Arginine-rich surfaces are awkward to bind. Each arginine ends in a charged group that needs water or a polar partner, while its long stem can lie against hydrophobic side chains. The site considered here, on the bacterial ferric uptake regulation protein, mixes many arginines with aromatic and small hydrophobic residues, so a binder has to accommodate both kinds of chemistry.

Target sequence: MCQQCDYRAMLEDSGLGFTPRRARVLEVVGNSAAPVSAQDVIDRLRPAQAINRVTVYRILDRLVEYGLIERLSAGDRSFRYGPAYGENHPPHPHFYCTGCGRMECLDMESLGLHLDALATRFSGRVDKIEIRIDGSCRRCLKAGK

Starting minibinder, 65 residues: SEKMDLLDQIHPILKSFMENNGELYIYPMKILLEKTGGSDDTDEIPVEVLKEELAVLQEQVKENQ

The predicted pose of the binder on its target:
């Protein structure tokens, strides 16, 4: 229940700074069990916050720029947003269901994925690694999708 | 208000980029944030700046067609 207190500290520590609107957007993304779309964030904020949708887009972009959230590519060419990677949230793959559009976090170790060779054998600078697995979830398979 | 009219024109352009062509959203948004001195709150952005931002977005739409 102290995650909301952590969001103010996160904003101050990042150098971006606190505003109530920034904290609320960060909280919506940080408290979500799976990556969320910009529209999901807007829907969860309105009408309670009375915040312009363009402001939400701009805040999301600032939060990504300052490393407070991650921007992920969904399989439909849209973006989804999840908590930033860190000690308690290590980089991990995501599953995207082409039938219903749901995303799920996957565990790197459970999939046997090892990225050490890339970091040591690739001659370029790696700035970001994003792994997305597209397919059909159990619910869509049962529905014949 | 004139500001709300501008924001009502900006919103669907950004939404279309984000929902259909996420890669095409990043560059226009970066330009918009640079022109406002980093302000993300549209209440703090002058109308004249929003007019310039709308023009940038409209030009990006033409280039993508």
């Amino acid at each position: 229940m102290c995650q909301q207190c952590d969001y103010r500290a996160m904003l101050e520590d990042s150098g971006l700074g606190f505003t109530p609107r920034r904290a609320r957007v960060l909280e919506v993304v940080g408290n979500s069990a799976a990556p969320v779309s910009a529209q999901d964030v807007i829907d969860r904020l309105r009408p309670a916050q009375a915040i312009n949708r363009v402001t939400v887009y701009r805040i999301l972009d600032r939060l990504v720029e300052y490393g407070l959230i991650e921007r992920l590519s969904a399989g439909d060419r849209s973006f989804r947003y999840g908590p930033a990677y860190g000690e308690n949230h290590p980089p991990h793959p995501h599953f995207y269901c082409t039938g219903c559009g749901r995303m799920e976090c996957l565990d790197m170790e459970s999939l046997g994925l090892h990225l050490d060779a890339l970091a040591t054998r690739f001659s370029g600078r790696v700035d970001k690694i994003e792994i997305r697995i597209d397919g059909s979830c159990r619910r869509c398979l049962k529905a014949g999708k | 208000s004139e500001k709300m009219d501008l924001l009502d024109q900006i919103h669907p352009i950004l939404k279309s980029f984000m929902e259909n062509n996420g890669e095409l959203y990043i560059y226009p948004m970066k330009i918009l944030l640079e022109k406002t001195g980093g302000s993300d709150d549209t209440d703090e952005i002058p109308v004249e700046v929003l007019k310039e931002e709308l023009a940038v977005l409209q030009e990006q739409v033409k280039e993508n067609q």

Every structure and outcome below was computed, and nothing was measured at the bench.

In the starting model, the binder's first two helices lay against the target, and the acidic loop after them reached toward target R21, R22 and R58. Each candidate carried mutations in the binder and was compared with the parent, the best design up to that point.

## Candidate 1: L33R/D40L

L33R/D40L ranked far lower than the parent, with no reliable binding arrangement. L33, in the binder's second helix, had rested against target R58, D61 and R62, while loop residue D40 had formed a salt bridge with target R22. Adding a positive charge and removing a negative one plausibly suited these arginines poorly.

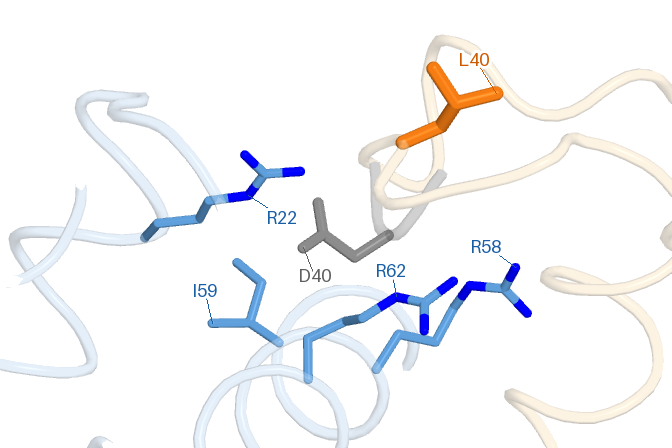
D40L overlaid on the parent's pose near target R22, R58, I59 and R62, with the old side chain gray, the new one orange and target residues blue. Throughout, dashed lines are the polar contacts of just the one model drawn; only those that persist from model to model count as bonds in the text.

## Candidate 2: I10L/S39Q

The predicted effect of I10L/S39Q was strongly negative, and the binder's placement became uncertain. I10, in the first helix, had touched target V54, and loop residue S39 had hydrogen-bonded to target R58 through its backbone. Leucine is still hydrophobic and glutamine offers the same backbone groups, so these contacts do not explain the loss.

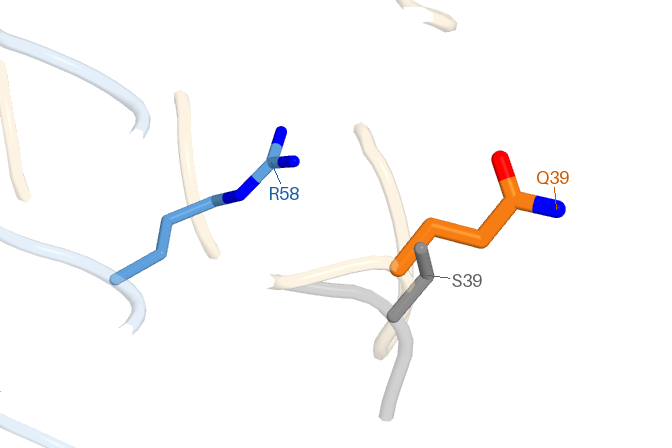
S39Q beside target R58.

## Candidate 3: L14I/D40Y

L14I/D40Y was predicted to be highly deleterious, leaving no trustworthy complex. L14, in the first helix, had leaned on target Y57, a fit that isoleucine's branching might disturb. Tyrosine replaced the compact, charged D40 with a bulky neutral ring, unable to form a salt bridge with target R22.

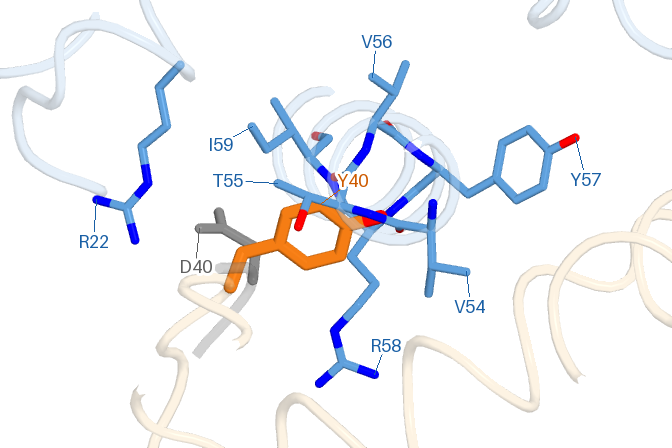
D40Y overlaid on the parent's pose, near target R22, R58 and I59.

## Candidate 4: N21W/Y25H

N21W/Y25H ranked about level with the parent, which was retained. Binder loop residue N21 had only grazed target R77, and tryptophan found no lasting partner. In the second helix, H25 kept the tyrosine's contact with target F79 but not its hydrogen bond to the backbone of target Y57. Binder H11, L14 and M18 also lost contacts, apparently at little overall cost.

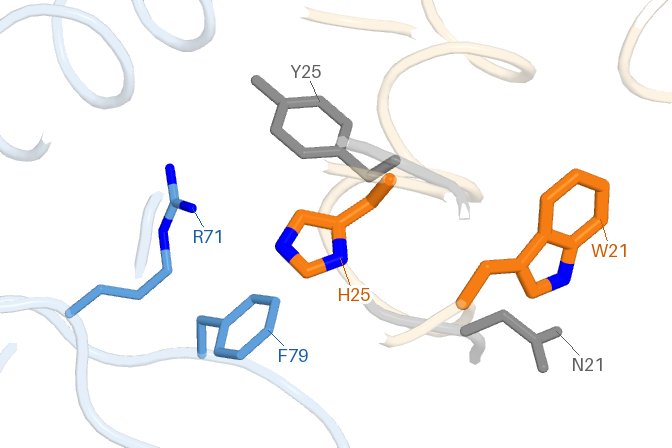
N21W/Y25H near target R71 and F79, with the parent overlaid on the new pose.

## Candidate 5: D40I/I45R

With D40I/I45R, the modelled interaction got much weaker and no clear docking emerged. Isoleucine removed the charge that had paired with target R22. Binder loop residue I45 had been at the fringe of target R58, so an arginine there may have added repulsion.

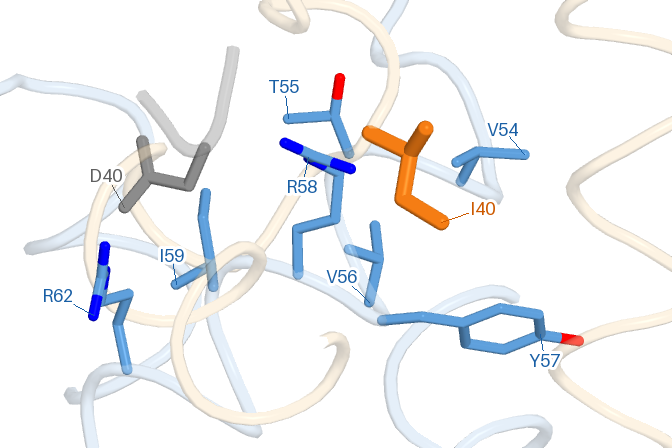
D40I overlaid on the parent's pose, near target R58, I59 and R62.

## Candidate 6: M4I/T36V

M4I/T36V ranked far lower, and the model could not place the binder with confidence. M4, early in the first helix, had only brushed target N52, whereas T36, at the end of the second, had hydrogen-bonded to target R58. Valine has threonine's shape without its hydroxyl, making that bond the likelier loss.

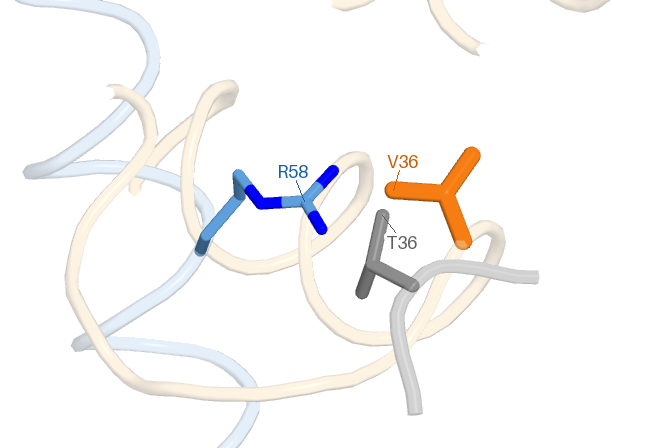
T36V overlaid on the parent's pose beside target R58.

## Candidate 7: Y25E/D43E

Y25E/D43E had a large negative predicted effect and gave no dependable pose. Glutamate removed the binder ring that had met target F79. In the loop, D43E kept the charge that had paired with target R21 but lengthened its reach. Either change could have been responsible.

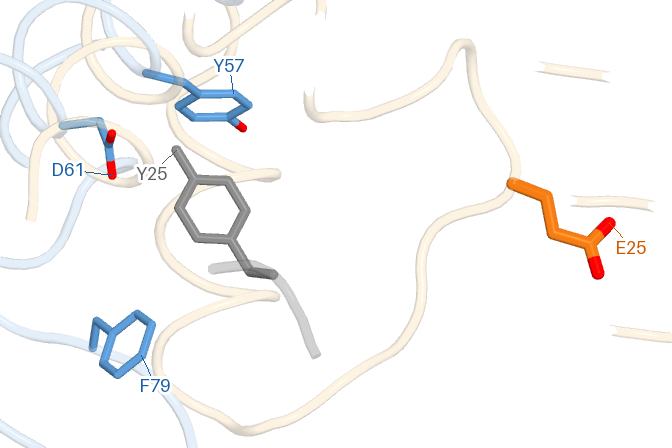
Y25E overlaid on the parent's pose, near target Y57, D61 and F79.

## Candidate 8: I10Y/G37Q

I10Y/G37Q was predicted to be strongly deleterious, with the binding mode unresolved. Tyrosine may have been too large for I10's place against target V54. Binder G37 had no persistent target contact, but glycine permits backbone angles that other residues resist, which could matter where a helix turns into a loop.

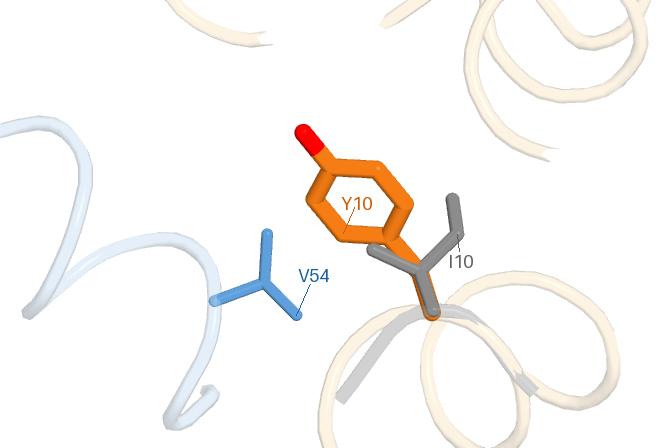
I10Y overlaid on the parent's pose beside target V54.

## Candidate 9: M18Q/S39R

M18Q/S39R ranked far higher and became the parent. M18, in the first helix, had nestled against target A38, Y57 and Y81. Glutamine gave up A38 but kept Y57, hydrogen-bonded to Y81, and met target F79 through both packing and a backbone hydrogen bond. Binder R39 simply preserved the backbone bond to target R58.

Elsewhere, binder D8 gained a salt bridge with target R53 and binder Y25 settled against target Y57, while binder L33 left target D61. The new polar contacts were a tempting explanation, but neither mutation was tested alone.

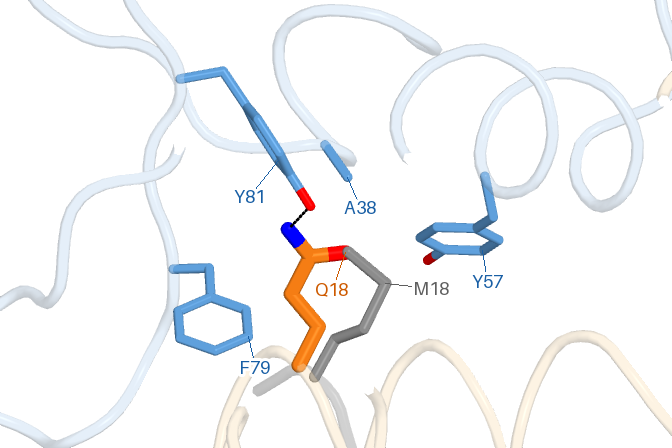
M18Q among target A38, Y57, F79 and Y81.

## Candidate 10: H11D/Q18M

The modelled interaction got much weaker with H11D/Q18M. In the first helix, aspartate formed a salt bridge with target R53 but lost the histidine's contact with target Y57. Methionine still touched target Y57 and Y81, without glutamine's hydrogen bonds. Binder D8 lost its own bridge to target R53, and binder Y25 disengaged from target Y57, so the new charge pair came at a considerable price.

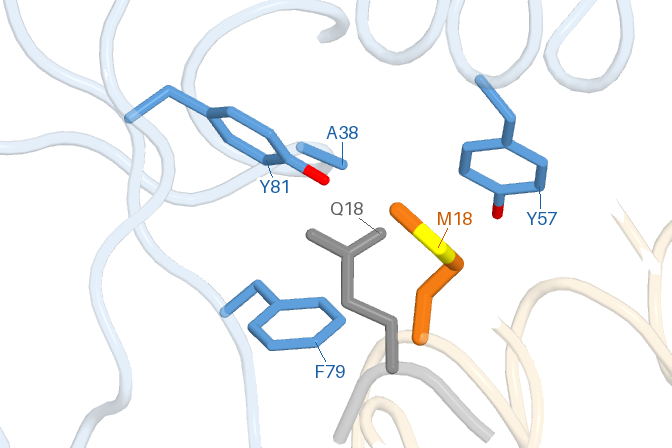
Q18M with target A38, Y57, F79 and Y81.

## Candidate 11: E23R/D40E

E23R/D40E ranked far below the parent. Binder position 23, in the second helix, only skimmed target F79 before and after. E40 kept the salt bridge to target R22 and added one to target R62, so the contacts did not account for the drop. The longer side chain may have strained the loop, or the charge reversal at 23 may have been costly near so many arginines.

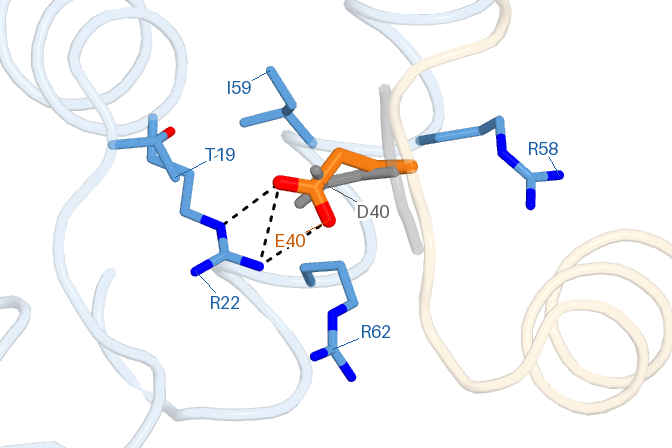
D40E near target R22, R58, I59 and R62.

## Candidate 12: L14V/Y25F

The predicted effect of L14V/Y25F was negative. Valine still reached target Y57, but F25 held no stable target contact. The parent's Y25 had touched target Y57, D61 and F79, hydrogen-bonding to D61 and the backbone of Y57. Its hydroxyl may have helped seat the ring, though the smaller residue at 14 could also have contributed.

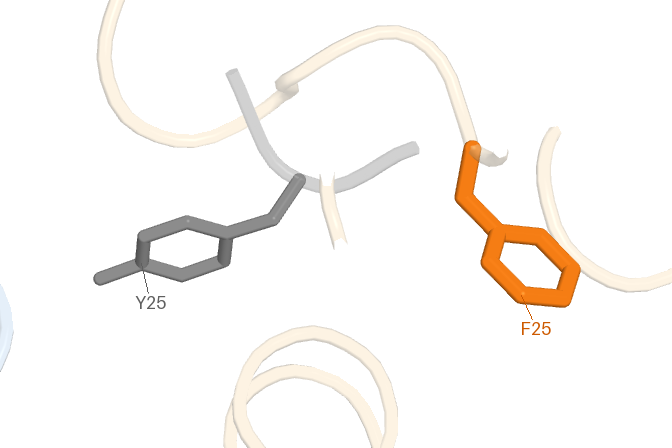
Y25F with the parent overlaid on the new pose, and no target residue near enough to be drawn.

## Candidate 13: L7N/Q18Y

L7N/Q18Y was predicted to be very deleterious and produced no credible complex. L7, in the first helix, had lain against target N52 and V54, and asparagine offered less hydrophobic surface. Tyrosine replaced the flexible Q18 with a rigid ring that may have crowded target Y57, F79 and Y81.

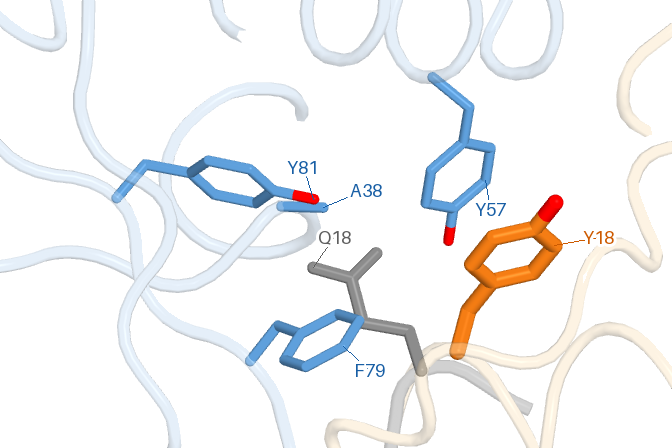
Q18Y overlaid on the parent's pose, near target A38, Y57, F79 and Y81.

## Candidate 14: K15M/D43E

K15M/D43E ranked much lower. Binder position 15, in the first helix, stayed marginal to target Q39 and Y57, but E43 lost the aspartate's salt bridge with target R21. Binder D8 also parted from target R53, and gains by binder N21 and L33 apparently did not compensate. Together with candidate 7, this suggested that length matters as well as charge at 43.

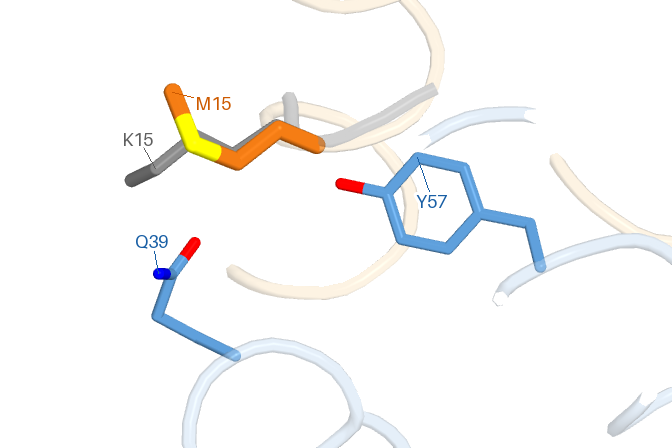
K15M near target Q39 and Y57.

## Candidate 15: Q18M/P28V

Q18M/P28V was predicted to be beneficial and became the parent, carrying S39R forward. Methionine traded glutamine's hydrogen bonds for packing against target A38, while keeping target Y57. Binder N21 gained a hydrogen bond to target R77, and binder Y25 let go of target Y57.

Neither residue at 28 made a steady target contact. Proline lacks the backbone NH used in helical hydrogen bonding, so valine may have steadied the second helix. Since Q18M also appeared in candidate 10, H11D now looked the likelier cause of that decline.

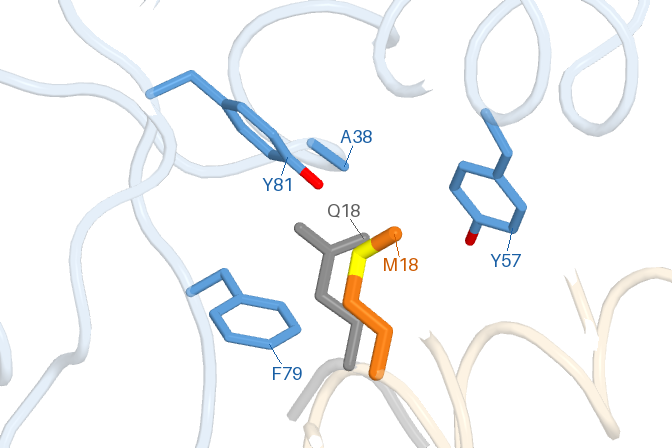
Q18M beside target A38, Y57, F79 and Y81.

## Candidate 16: P12A/T36S

P12A/T36S was predicted to be roughly neutral, and the parent stayed. Binder position 12, in the first helix, remained out of steady contact with the target, while binder Y25 lost its packing against target D61. Serine preserved the hydrogen bond to target R58, suggesting that threonine's hydroxyl mattered more than its methyl group.

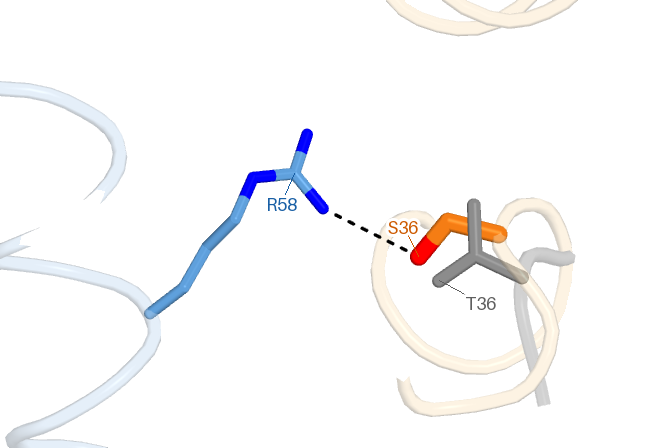
T36S beside target R58.

## Candidate 17: H11I/N21E

With H11I/N21E, the modelled interaction became far weaker and the binder's position was left in doubt. H11 had contacted target R53 and hydrogen-bonded to target Y57, a bond that isoleucine's side chain cannot make. N21 had bonded to target R77, and although glutamate could in principle pair with that arginine, the combination was not tolerated.

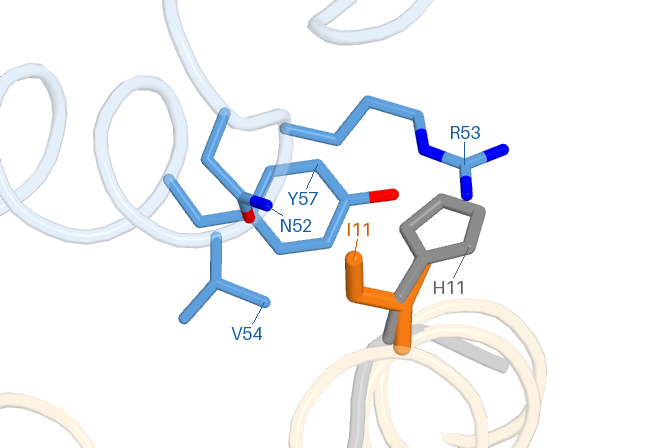
H11I overlaid on the parent's pose, near target R53, V54 and Y57.

## Candidate 18: Y25F/T36L

Y25F/T36L ranked far lower, without a convincing bound arrangement. Both mutations removed hydroxyls from the second helix: Y25 had hydrogen-bonded to target D61, and T36 to target R58. The result echoed candidates 6 and 12, though it could not separate the two losses.

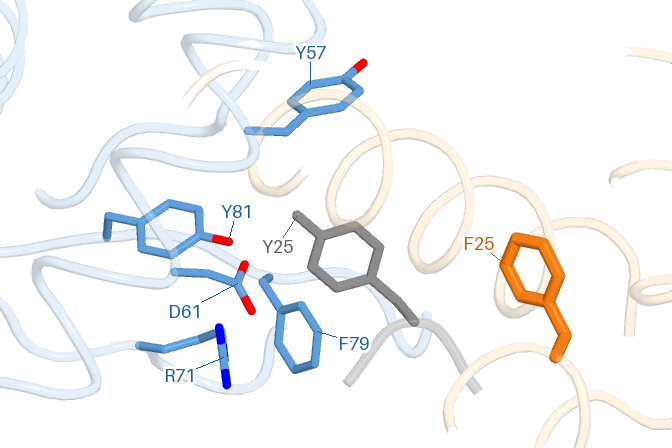
Y25F overlaid on the parent's pose, near target Y57, D61 and F79.

## Candidate 19: L33Y/I45K

The predicted effect of L33Y/I45K was sharply negative, and no well-defined complex resulted. L33 had lain against target R58 and R62, and I45 against R58. Tyrosine may have been too bulky there, while lysine brought a positive charge close to an arginine.

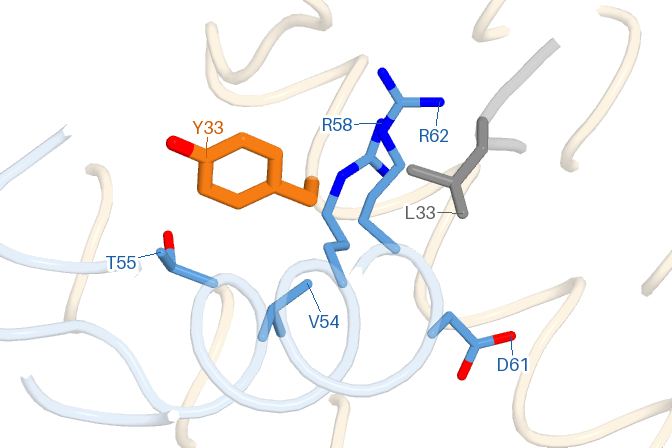
L33Y overlaid on the parent's pose, near target R58, D61 and R62.

## The final design and what the target wants

The best design was candidate 15, which ranked far higher than the start and had a confidently predicted interface. Because position 18 had returned to methionine, it differed only by P28V and S39R, and neither new side chain made an evident target contact.

Final sequence: SEKMDLLDQIHPILKSFMENNGELYIYVMKILLEKTGGRDDTDEIPVEVLKEELAVLQEQVKENQ

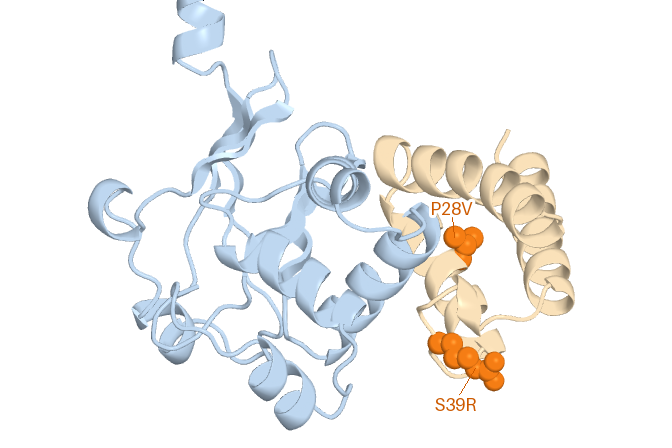
The final complex, with the target pale blue, the binder pale orange and the side chains that differ from the start as orange spheres.

The predictions favored an acidic binder loop facing the target's arginines, with D40 paired to target R22, and D41 and D43 to target R21. Short side chains seemed to suit it, since even glutamate at 40 or 43 appeared only in much lower-ranked candidates. Target R58 was a hub, met by binder L33 and I45, the charge of E53 and a small hydroxyl-bearing residue at 36, either threonine or serine.

Along the binder's helices, the models favored aliphatic L7 and I10 against target V54, and L14 and H11 against target Y57. A flexible methionine or glutamine fitted at 18. A polar ring at 25 suited target F79, with tyrosine retained and histidine tolerated.

The predictions argued against positive charge at binder 33 or 45, bulky rings at 10, 18, 33 or 40, purely hydrophobic replacements at 11, 25, 36 or 40, and lengthening the loop's aspartates. Arginine at 39 showed that positive charge was acceptable where the contact ran through the backbone. Because all mutations came in pairs, each of these preferences remains an inference.